Tuning a minibinder against replication initiator protein A

The target is replication initiator protein A from Lacticaseibacillus, possibly just one domain of it.

Target sequence: MERFIYYSKPEVESPDFLKLPKTLIYGRRYSSLISSAKLAYVVLRDRLEWSVRNGCYDENGNVFCIYTNVDLAETLRITATGTVAAIKHSLSDVGLLYQVRVGQNMPNHLYIGQPVDHFNDVATIENKLKSNATEFMPLDDSARGWIQ

Starting binder sequence: MRTIKAKVYAQTPYTVYFFDKNSNELLELEDVEPDKDLYLYLEVPEGAKWVSAFDPSGDDEEFDVDKQ

In silico complex, binder last:
């Protein structure tokens, strides 16, 4: 029987993560995106790190990536190819993706938009969650040592 | 029923997806050949607002039904 592998306090800070912008989760601007679209964004944004190392810049210095619909479907474990088209369309609608045709028999260049939080939704949500947790935390001296 | 003329960039069979305004898939057509000038001539199903044309080499192209 496989043991459950707990995180100890120092192990919580492990290194292999994809970067998910908080406003993609908390921001009202992105509330129309389904979860797989948010994951698609995260995958595409991660590909930009490779793009930087491999000189994928346009003439204006903007970084692009190359990620075919077939590859994106495989990465996200999506079986319906029309679903990837709809995901990319939804990202474009909210300013997170702009794709450019560059020639016959050439893959598209994908520009990945930076998310914005014009209404400060991230701060609002995090303050609400922090306030709720504090209400239910123990207040005696022994419990305070546990919190730190 | 409408027919649109969509410019593509490959002389290959396309898979064409039709979507409504909420991006629900209405219809999928396989093996749609462009003409010699790289145009797809597509009969647009009722309610379709945008189209994705997928080249098996991994390229796709979007068309707004009302702008064609």

All the complexes here are computer models, so the binding outcomes drawn from them are predictions rather than measurements.

The first step is Y9D, which is predicted to bind tighter than the starting sequence. This binder loop position originally rests a tyrosine against target R101. The aspartate forms a salt bridge with that arginine and also touches target G103, so pairing opposite charges is the likely benefit. Y9D is kept, and this design becomes the parent sequence, the best so far and the base for further mutations.

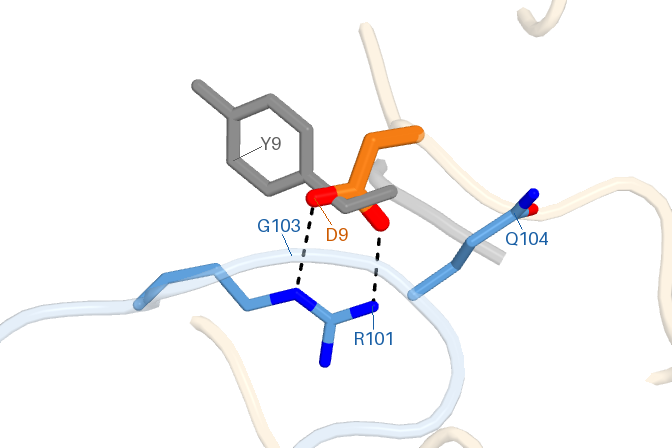
Y9D near target R101, G103 and Q104, with the old side chain in gray, the new one in orange and target residues in blue. In every panel, a dashed line is a polar contact in that particular model; a bond that most other predictions lack is treated as absent in the text.

Versus the parent sequence, D9S is predicted to bind far worse. Serine still hydrogen bonds to target R101, but the salt bridge is gone, as is a hydrogen bond from binder W50 to target H89. A small polar group seems a poor substitute for the charge, so D9 stays.

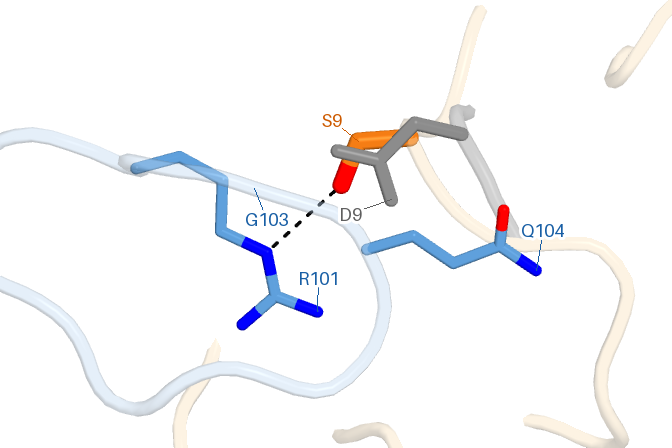
D9S with target R101, G103 and Q104.

Against the target, the Y17E variant performs worse in the model than the parent sequence. On binder strand 2, the tyrosine covers target T81 and G82 and hydrogen bonds to T81. Glutamate makes only a hydrogen bond to the G82 backbone, which probably does not repay the cost of placing a charge on this uncharged patch. Y17 is retained.

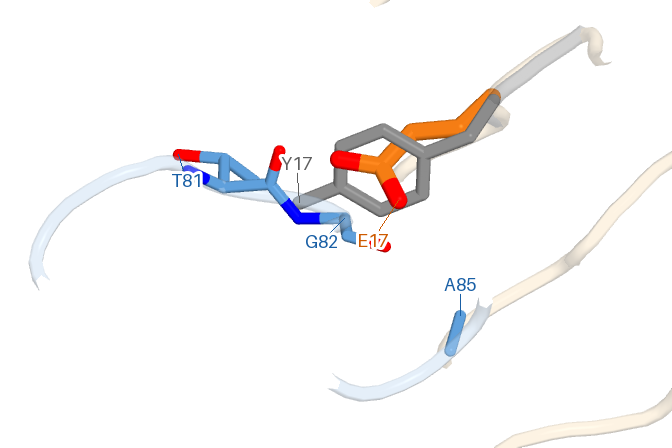
Y17E with target T81, G82 and A85.

In this binder, S52A with E62R sharply reduces predicted binding, and the pair is dropped. In the parent sequence, S52 on strand 5 only grazes target A85, while E62 on strand 6 lies against target H89 and hydrogen bonds to it. The variant cannot be placed reliably on the target, so there are no new contacts to read. Reversing a charge near target K88 is a plausible cause, but neither mutation is tested alone.

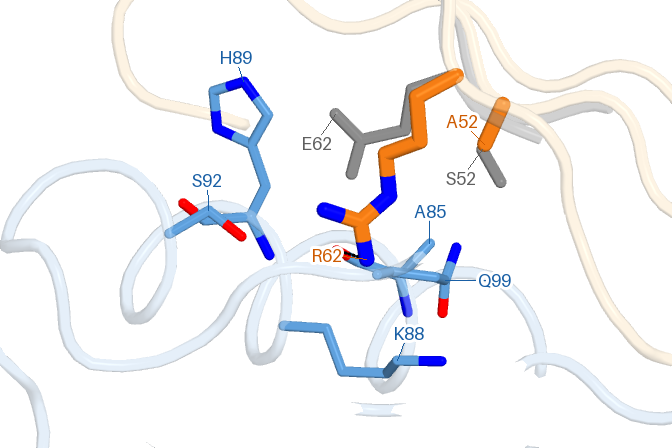
S52A and E62R with target A85, K88, H89, S92 and Q99.

Next comes E61P, probably looser than the parent sequence and not kept. Both side chains touch target R101 from strand 6, but with proline the arginine loses its salt bridge to binder D55 and its hydrogen bond to the binder D59 backbone. Proline restricts the backbone and lacks an amide hydrogen, so it may distort this strand.

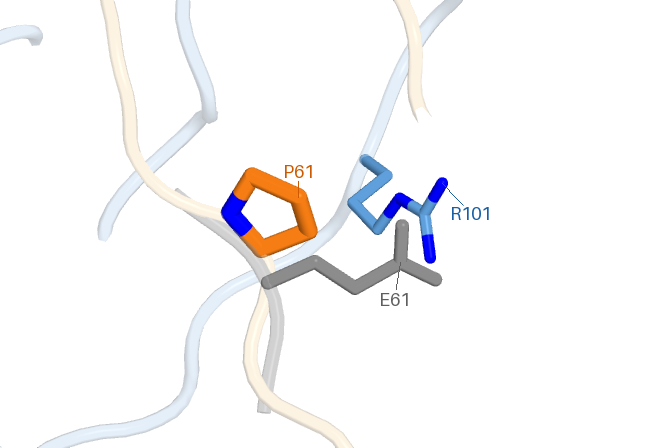
E61P with target R101.

Compared with the parent sequence, D9N plus D59Q is expected to bind much more weakly. The binder shifts on the target. N9 gives up the salt bridge with target R101 and hydrogen bonds to the neighboring target loop backbone instead. On strand 6, Q59 keeps contact with target P107 but loses T68, N108 and R101. The new bonds apparently cannot make up for replacing both aspartates, and the pair is discarded.

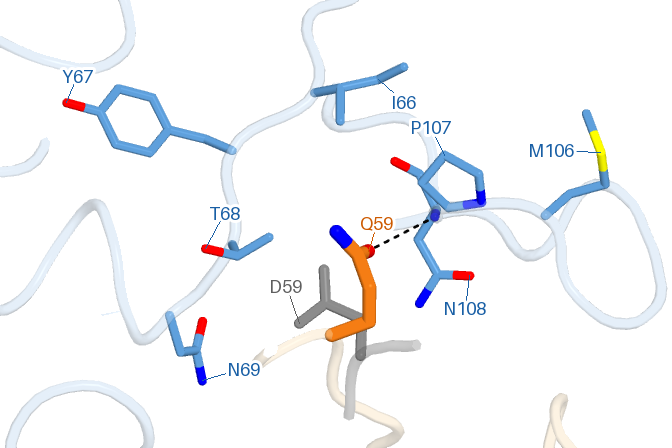
D59Q with target T68, N69, P107 and N108 among the surrounding residues.

The variant carrying S23N and F54E is predicted to outperform the parent sequence. Loop residue 23 goes from skimming target A86 and H89 to sitting against H89. On strand 5, a phenylalanine that hardly reaches target V70 becomes a glutamate hydrogen bonded to target T81. Binder G58 also gains backbone hydrogen bonds with target N69 and V70. Any of these could account for the gain, and both mutations join the parent sequence.

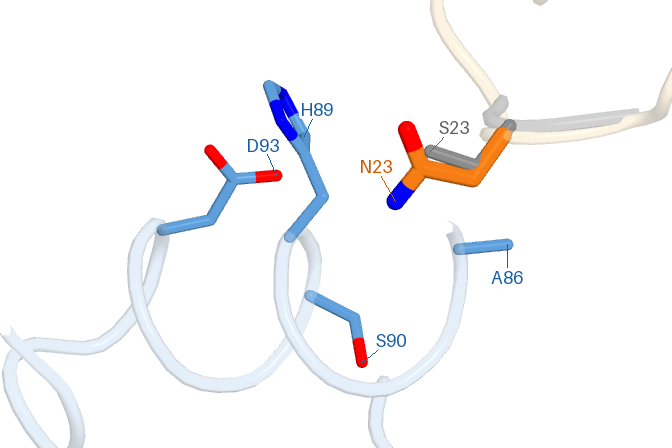
S23N with target A86, H89, S90 and D93.

W50Y reduces binding in the model. The tryptophan on strand 5 spans A86 and H89 on a target helix, whereas tyrosine reaches only H89. The smaller ring presumably covers too little of the helix in this setting, even though binder D60 gains a salt bridge with target K88. W50 remains.

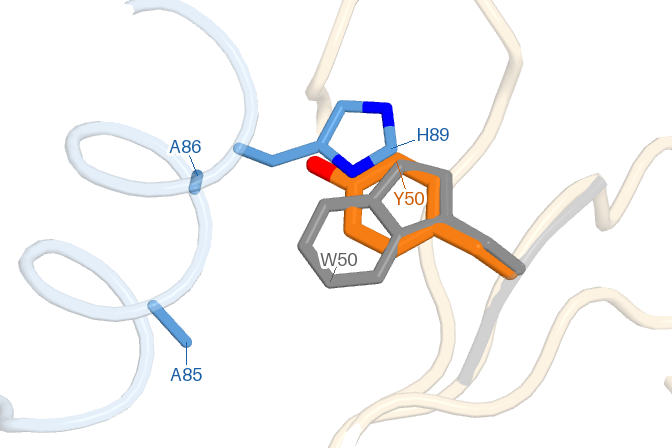
W50Y with target A85, A86 and H89.

D55Y together with E61M is likely a weaker binder than the parent sequence. On strand 5, D55 trades its salt bridge with target R101 for a tyrosine that touches and hydrogen bonds to the arginine. M61 contacts R101 as the glutamate does. Removing negative charge around R101 is a reasonable explanation, though the mutations cannot be separated. Neither is kept.

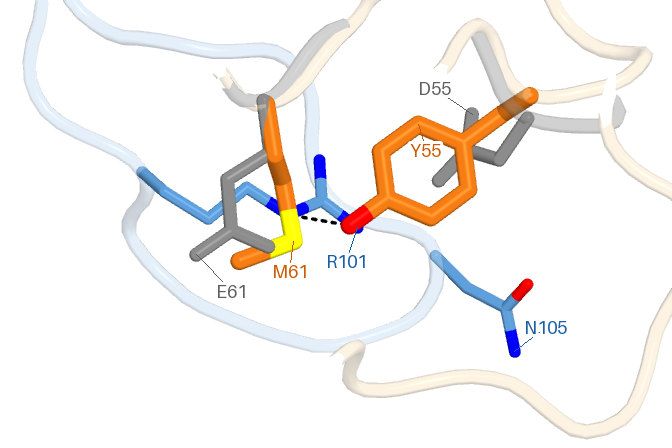
D55Y and E61M with target R101 and N105.

Versus the parent sequence, A10E with Y14W is predicted to bind better. Both are binder loop positions. The alanine touches target Q104, while the glutamate forms a salt bridge with target R101. The tryptophan lies against R101, which the tyrosine only brushes. An extra acid and a broad ring both suit an arginine, so either may contribute. Both are carried forward, although binder E54 loses its hydrogen bond to target T81.

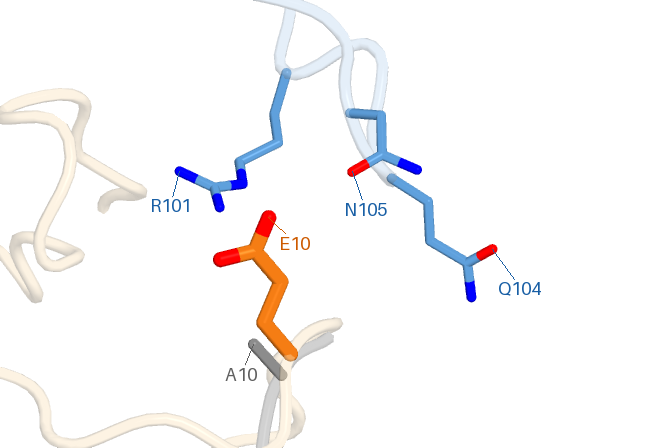
A10E with target R101, Q104 and N105.

Against the target, the variant with E61Q and E62T is computed to be on par with the parent sequence. Q61 still touches target R101, but T62 has no lasting contact where the glutamate engages target H89. Binder N23 picks up hydrogen bonds to target H89 and D93, which may compensate. Neither glutamate looks indispensable, but with no gain the parent sequence stands.

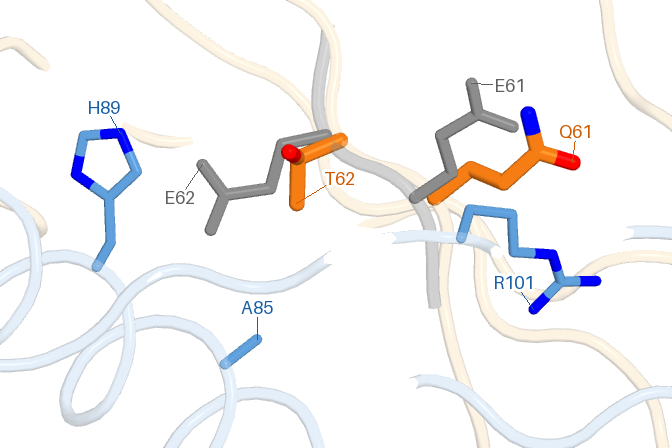
E61Q and E62T with target A85, H89 and R101.

In this binder, Y17N combined with W50Y leaves predicted binding about the same. N17 has only a faint hold on target T81 and G82, and Y50 again loses target A86. Elsewhere, binder E28 reaches target T81 and binder E54 hydrogen bonds to target N69. These might offset the losses, but the contacts do not clearly explain why W50Y is tolerated here and not earlier. The pair is not adopted.

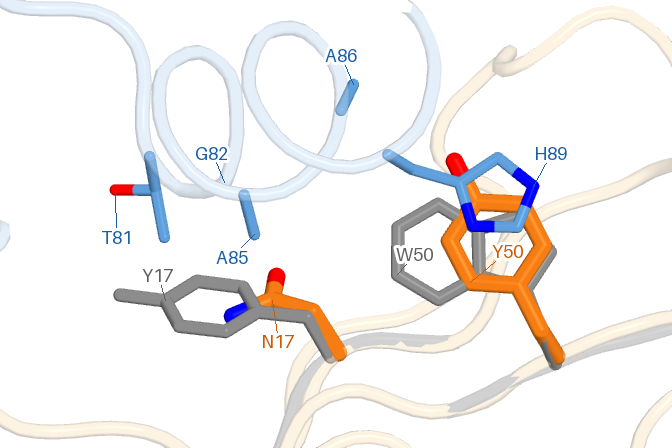
Y17N and W50Y with target T81, G82, A85, A86 and H89.

The step combining D9G and E62D comes out probably far looser than the parent sequence. G9 loses the salt bridge with target R101 and merely grazes target Q104, while D62 keeps a hydrogen bond to target H89. Binder E10 and D55 also lose their bridges to R101, although E61 gains one. The earlier D9S result makes position 9 the likelier cause. Both mutations are dropped.

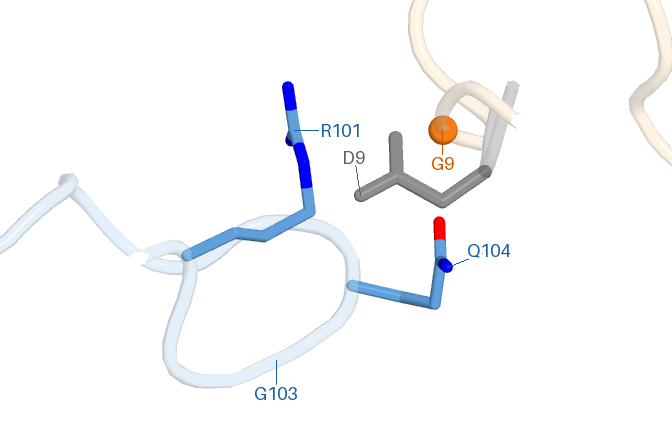
D9G with target R101, G103 and Q104.

Relative to the parent sequence, D55G with D59E is predicted to bind far worse. Glycine removes another salt bridge to target R101. The longer E59 leaves target T68 and N108 for R101 and the N105 backbone, and binder G58 loses its backbone bond with target N69. Keeping the charge at 59 does not preserve its contacts, which suggests that length matters, though G55 could also be disturbing the area. Neither is kept.

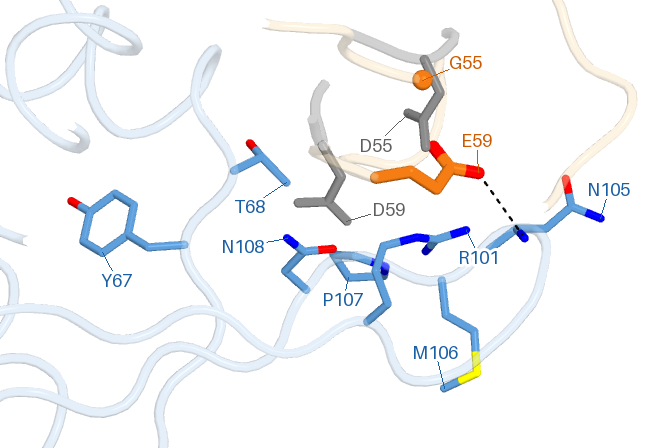
D55G and D59E with target T68, R101, N105, P107 and N108 among the residues drawn.

The E10N and W50F variant performs far worse in the model than the parent sequence. N10 gives up the salt bridge with target R101 for contact with target Q104 and a hydrogen bond to N105. F50, like tyrosine, touches target H89 but misses A86. Lost charge and lost coverage may both count, and the pair is set aside.

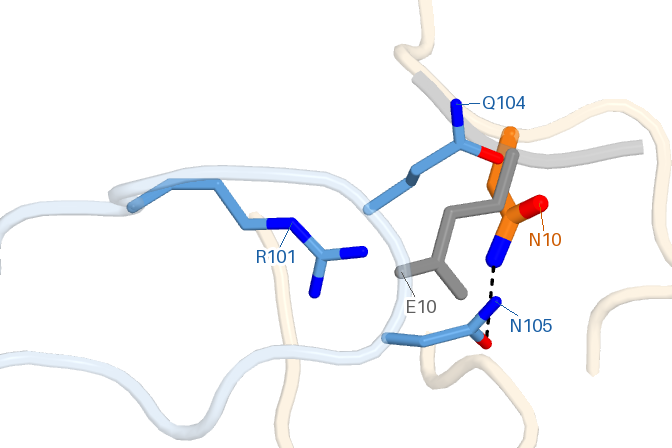
E10N with target R101, Q104 and N105.

E10D with G58H lowers predicted binding and is not retained. The aspartate keeps the charge but seems too short to bridge to target R101, and only skims target Q104 and N105. On strand 6, H58 preserves the backbone bond with target N69 and adds contact with V70. The lost bridge is the more obvious suspect, but a cost from replacing glycine cannot be excluded.

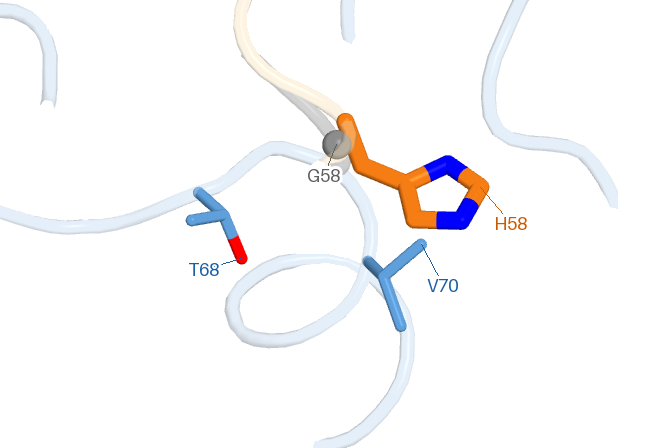
G58H with target T68 and V70.

D60Y plus E61D is probably much looser than the parent sequence. From strand 6, D60 forms a salt bridge with target K88 and hydrogen bonds with target N69, Q99 and N108. Tyrosine stays in contact with all of them but loses the bridge, the N69 bond and the backbone bond to Q99. D61 still touches target R101. This site appears to prefer a compact acid, although D60Y is not tested alone. Both are dropped.

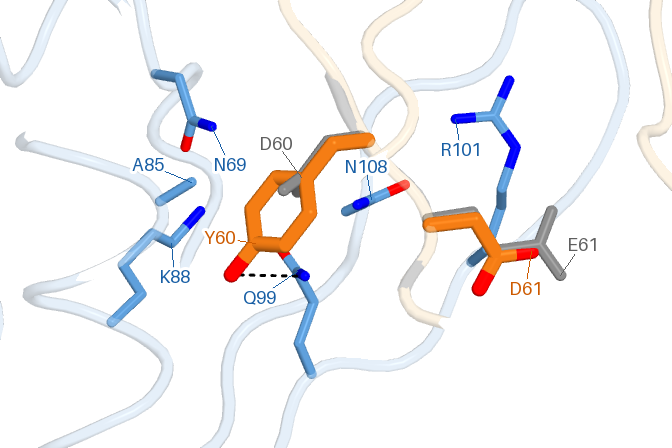
D60Y and E61D with target N69, K88, Q99, R101 and N108 among the residues drawn.

Versus the parent sequence, N23Y with E54N is expected to bind far worse. N23 and E54 both touch the target only lightly by now. Y23 settles onto target A85, A86 and H89, and N54 hydrogen bonds to target N69. However, binder F19 and W50 both lose target A86, so the new ring may be crowding them out. The charge lost at 54 could matter too. The parent sequence is unchanged.

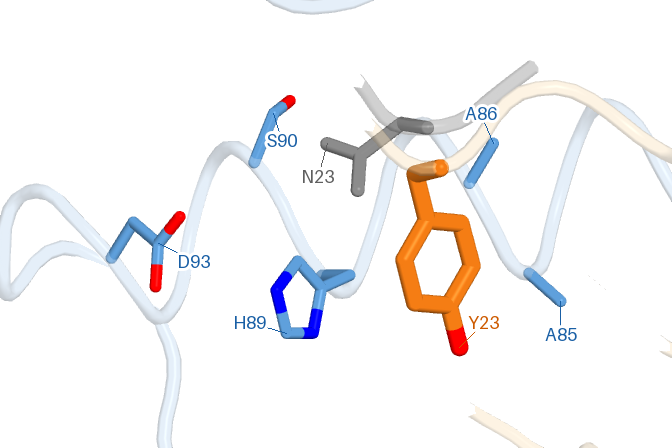
N23Y with target A85, A86, H89, S90 and D93.

Against the target, the variant with F19Y and E25D is predicted to fall short of the parent sequence. On strand 2, F19 covers target G82, A85 and A86, while tyrosine leaves G82 and reaches H89. In a binder loop, E25 hardly touches G82, whereas D25 hydrogen bonds to target T83. The added hydroxyl may fit poorly on this nonpolar surface, but the effects are not separated. Neither mutation is kept.

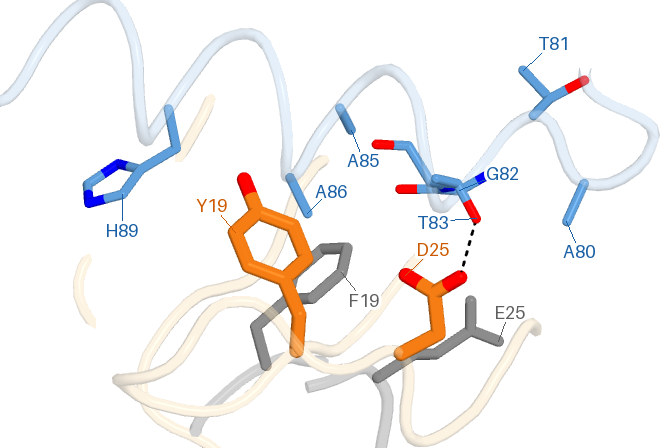
F19Y and E25D with target G82, T83, A85, A86 and H89 among the residues drawn.

The best design overall carries Y9D, A10E, Y14W, S23N and F54E. It is predicted to bind far better than the starting sequence, and its interface is modeled with confidence.

Final binder sequence: MRTIKAKVDEQTPWTVYFFDKNNNELLELEDVEPDKDLYLYLEVPEGAKWVSAEDPSGDDEEFDVDKQ

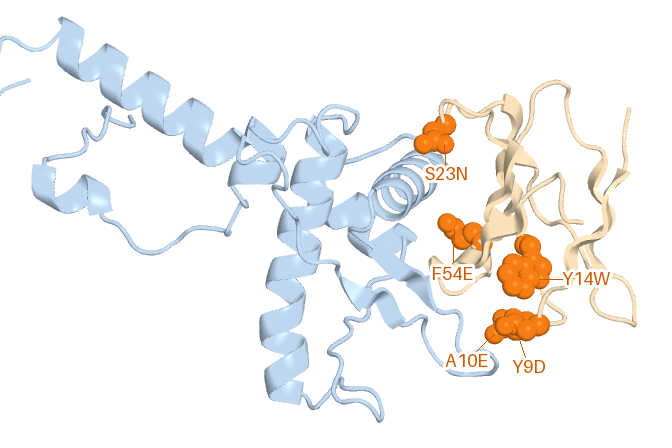
The final complex, with the target in pale blue, the binder in pale orange and side chains that differ from the start as orange spheres.

Above all, the predictions favor negative charge around target R101. Binder D9, E10 and D55 form salt bridges with it, while W14 and E61 lie against it. The evidence is cleanest for D9, which beats both tyrosine and serine in single mutations. Paired mutations suggest that position 10 needs the reach of glutamate and that 55 should stay acidic.

Along binder strand 6, the models favor G58 for backbone pairing with target N69, and short acids at 59 and 60. D59 fits against target T68 and N108, and D60 links target K88, N69, Q99 and N108. Positions 61 and 62 are more forgiving, since they accept glutamine and threonine together.

On the target surface from T81 to H89, the predictions favor the aromatic cover of binder Y17, F19 and W50, with F19 and W50 sharing target A86. That preference depends on context, as the tolerated pairing of Y17N and W50Y shows. N23 and E54 are favored as a pair, though their final contacts are too light to say why.

The predictions argue against stripping the acids that bridge to target R101 or K88, and against glutamate at 17 or proline at 61. Less firmly, they disfavor arginine at 62 and a bulky ring at 23 or 60. In these models, extra hydrogen bonds or contacts seldom pay when they come at the expense of a well-placed salt bridge or ring.